Designing a helical minibinder for a bacterial PilZ domain-containing protein

The site on this bacterial PilZ domain-containing protein poses a problem of mixed chemistry. Its helices display a long stretch of isoleucine, leucine, valine and methionine, interrupted by polar and charged side chains. A binder has to cover the nonpolar surface while giving the polar groups either a partner or access to water.

Target sequence: MQEQFFSVTHATPVNVIPMPDDFSLPTLEALEAELPEPFRIASAITSIDLVTSRLIRNQNEPMHDLVEIINQQSRKIDMIMGYVLSVQDRPEHRFQTLRFSAGQLTYLHPRQGHGEPPLLHQIVRLKIFLREEASAIYCYAEVKRLEPGEHGTQVGLDYARIREDDRELLVRASLHVQSKQLKLRAQDRQR

Starting binder sequence: SEEYEKRKKEIYSNLEEAAETVIKDFFEKYGEGEGSEELKNYIRAKFKYWADVLVYLVKLTLENQ

Modelled complex:
Amino acid sequence: MQEQFFSVTHATPVNVIPMPDDFSLPTLEALEAELPEPFRIASAITSIDLVTSRLIRNQNEPMHDLVEIINQQSRKIDMIMGYVLSVQDRPEHRFQTLRFSAGQLTYLHPRQGHGEPPLLHQIVRLKIFLREEASAIYCYAEVKRLEPGEHGTQVGLDYARIREDDRELLVRASLHVQSKQLKLRAQDRQR
Amino acid sequence: SEEYEKRKKEIYSNLEEAAETVIKDFFEKYGEGEGSEELKNYIRAKFKYWADVLVYLVKLTLENQ
């Protein structure tokens, strides 16, 4: 691994759609053009979050309170949209991650209910649903690892085509998960 | 479709009006000051985002008919 992205053990919904053997990876420009509208919207929210950070720093109580109320409603809307997007693919393509980073993702392909796992080196389309970030990622990955086991096959994926904004979301998501896990470990030590 | 375009136009218009109402009511109560333009832009952007979501949901509903 030439670049190091820290990985987190975390379950989040992921849809994995195997591509045909003759599938050609799009360029980044073609990926942007094929992006379904809701995944484009997810990128725009990062800009809004930056504005929110500046408003909080102003220490204006009524403005801060209004921003918080609007953000709370916006997060509810994001969760609803994430659910709607996740159920648009066939149930056989819906999984949960075991761990992810900004470079790799591993999911469990269960023994039953989802057909056969993808093949080594096969290209898959990914839709990753980051519930706590209220964001969704659309990208392509390659199957790099297959590890059969008691509960099914662990399928390791390396991202093969991903927008830089979406990679930044994955960095942020993994840091958020790590922060929560460290916080829980600190609480456990206090006991 | 013609129904989609009509509903899309109504959604954006309604949410834009709602955003301007929130802006008007807030600043009538608290006045303008530092951060006012940033807050107005934030409110407009969030209501536009909500409209984008609603328009997409309408599209899905019509495509499933």

All structures here are computed, and each verdict on a mutant rests on a prediction of its interface rather than on a measured affinity.

The binder is a 65-residue minibinder with two helices joined by a loop. From its first helix, V22, F26 and Y30 cover a patch formed by target P62, M63 and L66. Its second helix runs along the site, presenting L39, Y42, K46, Y49, W50, V53 and Y56 to a surface that extends from target L55 to Q88. Every mutation is in the binder, and each mutant is made from, and compared with, the best design so far.

The mutant E34D+I43V leaves predicted affinity essentially unchanged. Binder position 34, in the loop, only grazes target M63 with either acid. Binder I43 lies at the fringe of target L66 and I70, and the smaller valine settles against I70. Both mutations preserve the chemistry of a peripheral position, which may be why they matter little. The starting design is retained.

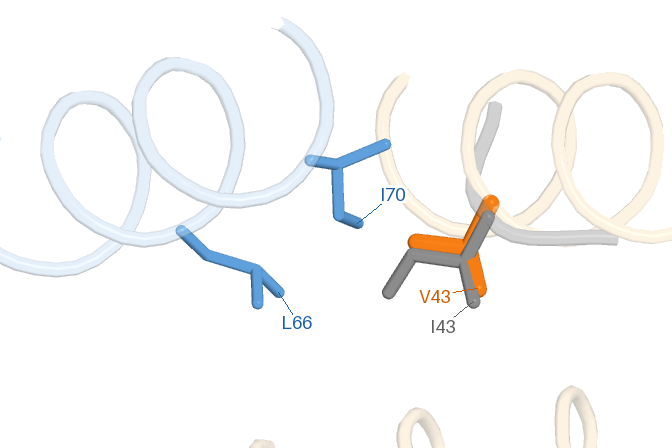
Binder mutation I43V beside target L66 and I70, with the old side chain in gray, the new one in orange and target residues in blue. Here and below, any dashes link polar atoms that lie close in one sampled model; the text goes by what most predictions agree on, which may be fewer bonds.

With F26Y+G35D, computed binding stays about where it was. Tyrosine at binder position 26 covers target P62, M63 and L66 as phenylalanine did, and adds a hydrogen bond to the M63 backbone. In the loop, binder D35 hydrogen-bonds to target N58 and rests on M63, while binder L39 loses target L66. Exposed hydrogen bonds must compete with water, so the new ones may be worth little. Neither mutation is kept.

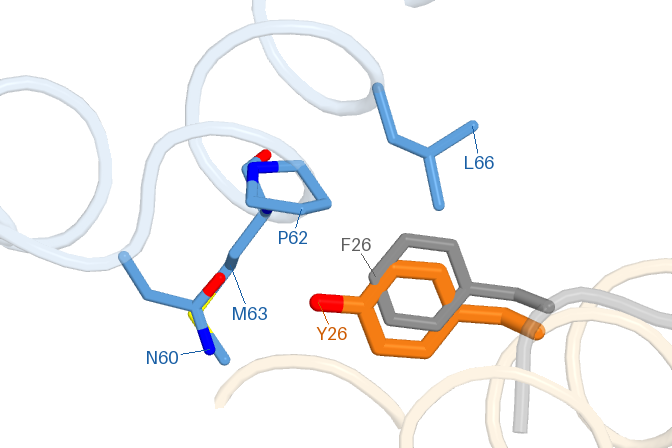
Binder mutation F26Y with target N60, P62, M63 and L66.

Y42L+I43V is predicted to weaken binding. Binder Y42, on the second helix, spans target I48, V51, L55, V67 and I70, and hydrogen-bonds to N71 and the V67 backbone. Leucine reaches only target T52 and V67 and has no polar group to offer. Binder V43 again meets target I70. Since I43V was tolerated earlier, the loss of the ring is the likelier cause, and the starting design stands.

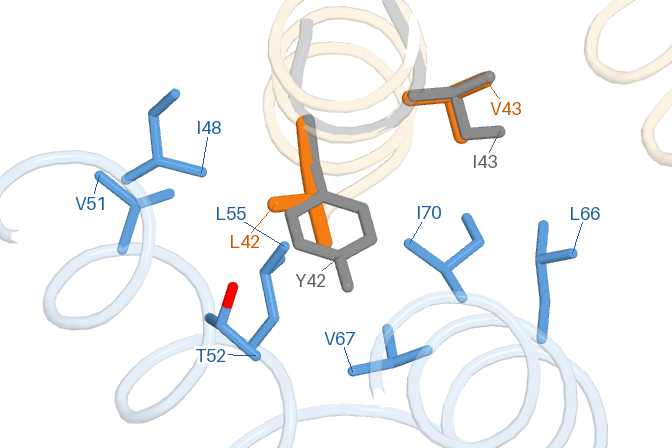
Binder mutations Y42L+I43V with target I48, V51, T52, L55, L66, V67 and I70.

Predicted affinity decreases for E38W+Y42T. Threonine at binder position 42 merely brushes target T52, and binder K46 loses its hold on target S74. Binder E38 had little contact, but tryptophan in its place lies against target T52, I56 and V67. A large ring supplied from one helical turn away apparently cannot replace the one at 42, and the pair is discarded.

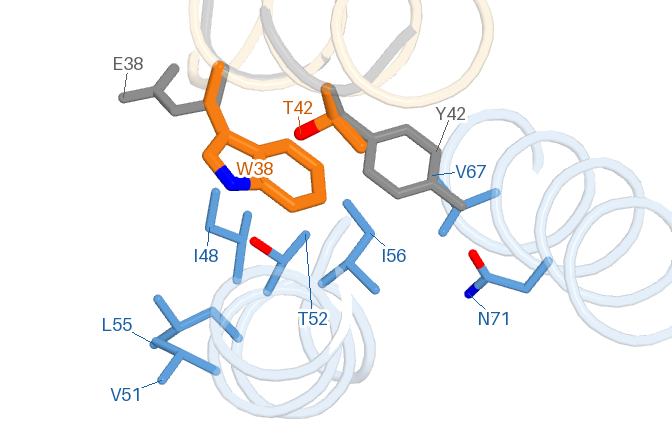
Binder mutations Y42T and E38W with target I48, V51, T52, L55, I56, V67 and N71.

For F26Y+L39A+I43R, the modelled interaction gets much weaker. No reliable bound arrangement emerges, so only the old contacts can guide an explanation. Binder L39 sat among target L55, M63 and L66, where alanine would leave a gap, and arginine at binder position 43 would bring a charge close to target L66 and I70. F26Y was tolerated before, which points toward those two mutations without separating them. None is adopted.

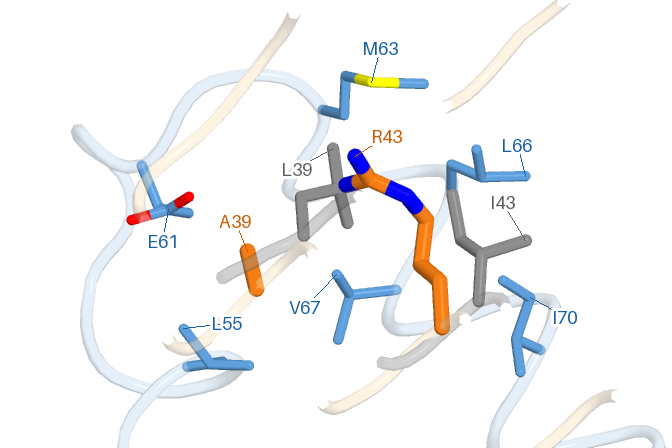
Binder mutations L39A and I43R with target L55, E61, M63, L66, V67 and I70.

V22A+Y42D+K46N is predicted to diminish binding sharply. The complex cannot be modelled with confidence. Alanine shortens the binder side chain that met target L66, and aspartate puts a charge where binder Y42 covered nonpolar surface. Asparagine lacks the long hydrocarbon stem that binder K46 laid along target I48 and I70 while bonding to S74. Any of these could contribute, and all are dropped.

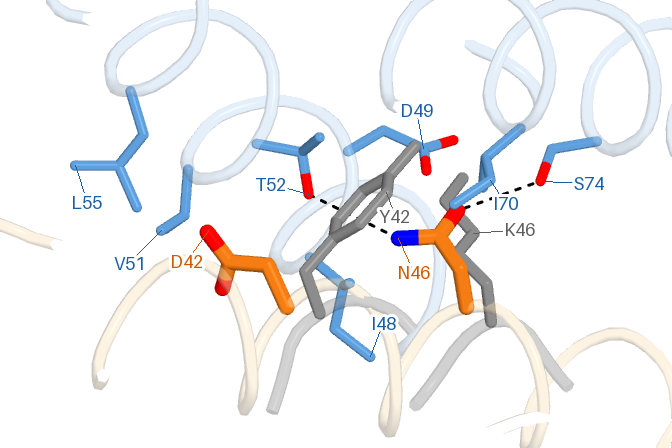
Binder mutations K46N and Y42D with target I48, D49, V51, T52, L55, I70 and S74.

Computed binding goes down steeply with V22I+F26L. Both mutations look conservative, yet the binder's placement becomes uncertain. Binder V22 and F26 shared target L66, with the ring also covering P62 and M63. Leucine may be a poor substitute for that flat face, although this mutant cannot exclude a part for the larger isoleucine. The starting design remains the best so far.

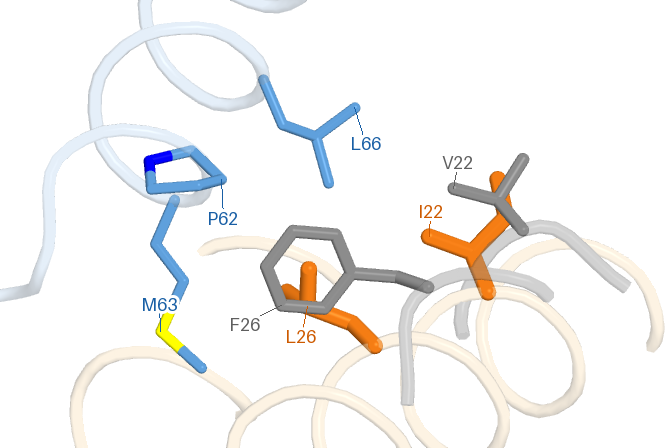
Binder mutations F26L and V22I with target P62, M63 and L66.

F27L+Y30W makes no appreciable difference to predicted affinity. Binder F27 had only a glancing contact with target M63, and leucine has no lasting one. At binder position 30, near the end of the first helix, tryptophan rests on target P62 as tyrosine did. The larger ring finds no new partner, and the mutant is set aside.

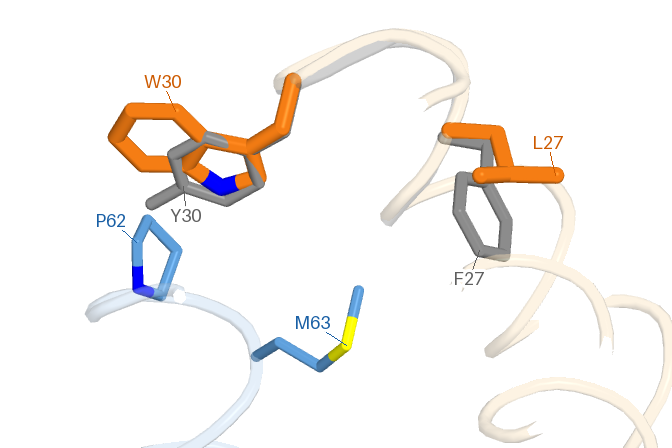
Binder mutations Y30W and F27L with target P62 and M63.

The modelled interaction is about as strong with Y30L+D52W as without it. Leucine at binder position 30 still covers target P62, so that contact does not seem to require a ring. Binder D52 touched only target I41, whereas tryptophan also reaches P38 and hydrogen-bonds to E37. Meanwhile binder V22 leaves target L66 and binder A45 leaves target I48. Gains and losses may cancel, and nothing is carried forward.

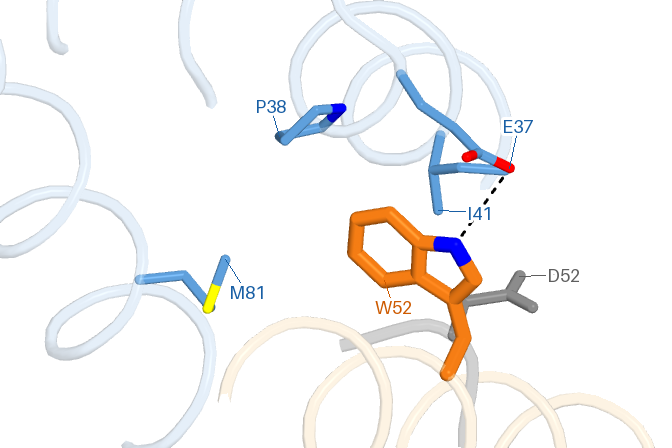
Binder mutation D52W with target E37, P38, I41 and M81.

Y42W+Y56F leaves computed binding roughly level. Tryptophan at binder position 42 keeps target I48, V67 and I70 covered and exchanges the tyrosine's hydrogen bonds for one to T52. Binder F56 still lies on target P38, M81 and L85 but lacks the hydroxyl that bonded to Q88, and binder K46 loses target S74. Each mutation could be neutral, or one could mask the other. The starting design is kept.

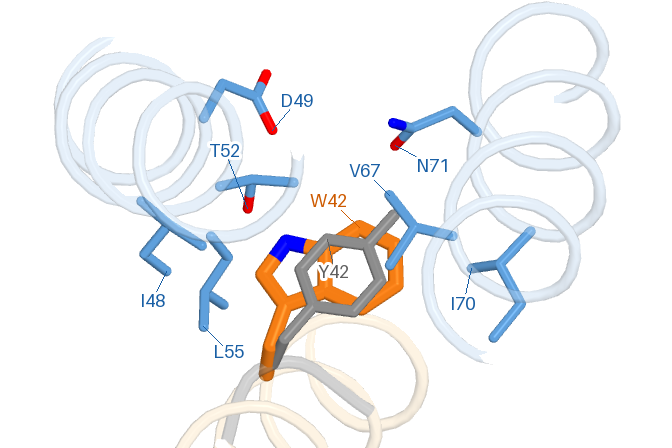
Binder mutation Y42W with target I48, D49, T52, L55, V67, I70 and N71.

V22I+E38L+Y42W is predicted to strengthen binding. Binder W42 now hydrogen-bonds to target D49 and spreads over T52, S53, I56, V67, I70 and N71. Binder L38 lies on target L55 and I56, and binder I22 keeps the contact with target L66. Binder L39 and I43 also gain target I56 and I70, respectively. Broader nonpolar coverage plausibly explains the result, though no single mutation can be credited. With I22 tolerated here, F26L becomes the stronger suspect in the earlier V22I+F26L mutant. This is now the best design so far, and all three mutations are carried forward.

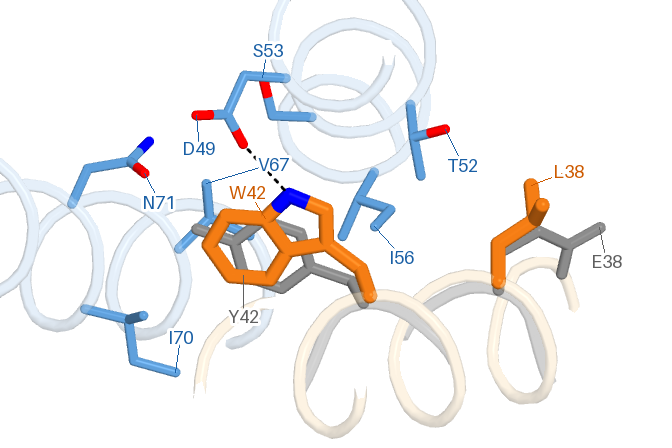
Binder mutations Y42W and E38L with target D49, T52, S53, I56, V67, I70 and N71.

Predicted affinity increases with F26W+W50F. Binder W26 presents a wider ring to the same target P62, M63 and L66. Binder F50 stays on target Q73, S74 and I77, giving up the tryptophan's contact with I70 and its hydrogen bond to S74. Nearby, binder F47 gains target I70 and binder Y49 gains target I77. The smaller ring may let its neighbours sit closer, or the larger one may cover its patch better. Both mutations join the best design so far.

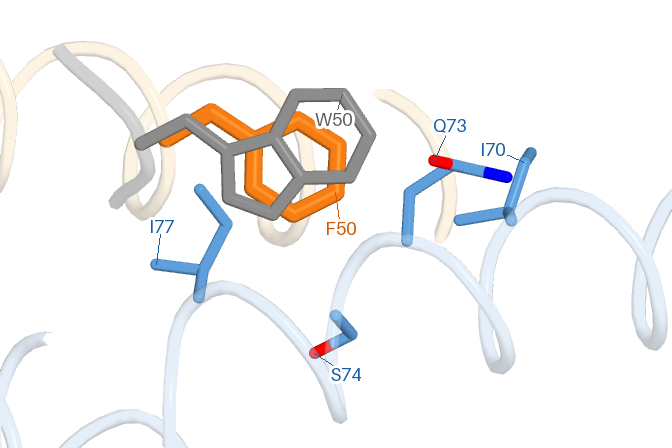
Binder mutation W50F with target I70, Q73, S74 and I77.

L38E+T61V is predicted to boost binding. The restored glutamate at binder position 38 keeps the leucine's contact with target L55 and adds a salt bridge to R54, which suits a place where nonpolar surface meets charge. Binder W42 gains a hydrogen bond to target T52, and binder K46 one to target N71. Binder position 61 makes no persistent contact as threonine or valine, so the contacts cannot explain any effect it has. Both mutations are kept.

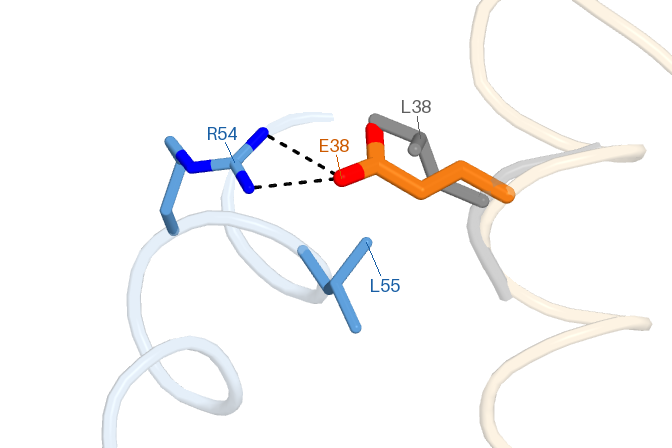
Binder mutation L38E with target R54 and L55.

The modelled interaction gets weaker with I43V+A45G+Y56R. Binder V43 still meets target I70, but glycine at binder position 45 loses the contact with target I48 and may loosen the helix. Binder R56 stays against target P38 and M81 without the tyrosine's hydrogen bond to Q88. Binder W42 also loses target I48 and its bond to T52. Valine was tolerated at 43 before, so the glycine and arginine are the likelier causes. The mutant is not retained.

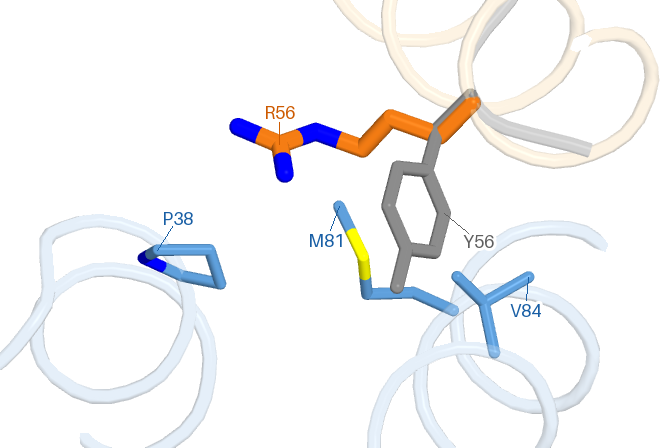
Binder mutation Y56R with target P38, M81 and V84, the old binder being laid onto the new pose.

Computed binding goes down for Y30F+L39F. Binder F30 keeps the tyrosine's contact with target P62 and its backbone hydrogen bond to N60. Binder F39 adds target V67 to the leucine's Q59 and M63, but binder E34 loses a backbone hydrogen bond to target Q59, and the salt bridge from binder E38 to target R54 disappears. Position 30 has accepted other side chains, so the extra bulk at 39 may be displacing its neighbours. The best design so far is unchanged.

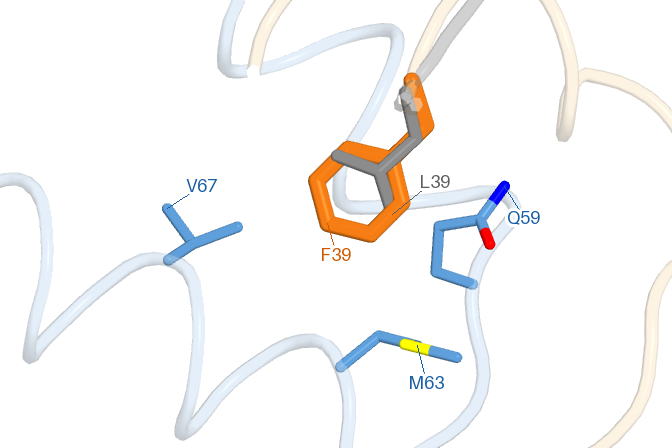
Binder mutation L39F with target Q59, M63 and V67.

Y4F+F50W is predicted to diminish binding. Binder position 4 has no lasting target contact with either ring. Binder W50 covers target I70, Q73, S74 and I77, as phenylalanine does in the current model, and regains the hydrogen bond to S74. However, binder K46 no longer lies against target S74, and binder F47 leaves target I70. Together with the earlier opposite exchange, this suggests that tryptophan crowds its neighbours, although an indirect effect of Y4F is not excluded. Neither mutation is kept.

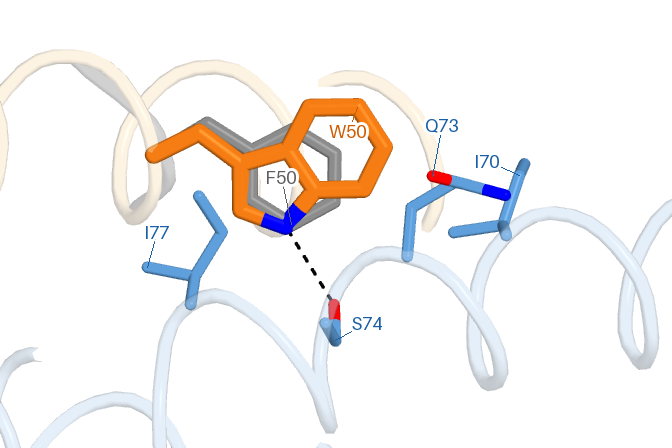
Binder mutation F50W with target I70, Q73, S74 and I77.

The best design overall is the one reached with L38E+T61V. It differs from the start by V22I+F26W+Y42W+W50F+T61V, with E38 back in place. Its interface is modelled with confidence, and its predicted binding is far stronger than that of the starting design.

Final binder sequence: SEEYEKRKKEIYSNLEEAAETIIKDWFEKYGEGEGSEELKNWIRAKFKYFADVLVYLVKLVLENQ

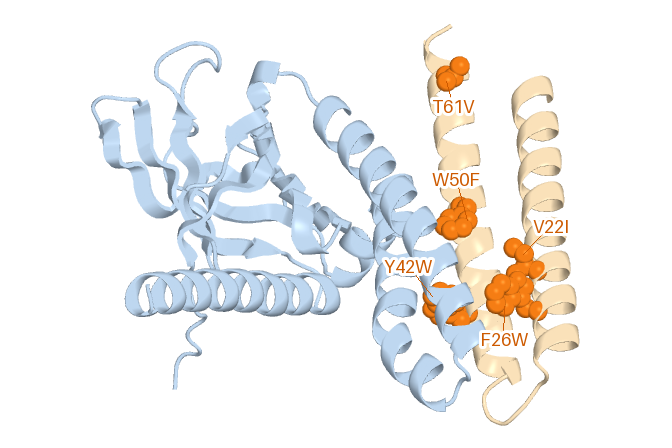
The whole final complex, with the target in pale blue, the binder in pale orange and side chains that differ from the start as orange spheres.

The predictions favor a binder with large aromatic side chains at two places. One is binder position 42, where tryptophan covers target I48, L55, V67 and I70 and hydrogen-bonds to T52. The other is binder position 26, where tryptophan lies over target M63 and L66, supported by isoleucine at 22. Moderate size appears to suit binder positions 39 and 50, with leucine against target M63 and phenylalanine against target I70, Q73, S74 and I77.

The favored design also pairs polar groups alongside this packing: binder E38 with target R54, binder K46 with target D49, N71 and S74, and binder Y49 and Y56 with target D78 and Q88. Binder position 30 is permissive among the hydrophobic side chains tried. Although the mutations were tested in combination, the predictions argue against small or charged residues at binder position 42, loss of the ring at 26, and either shrinking or enlarging L39. They also caution against arginine at 43 or 56, glycine at 45 and asparagine at 46. Added bulk or an extra hydrogen bond seems to offer little when it costs neighbouring residues their contacts.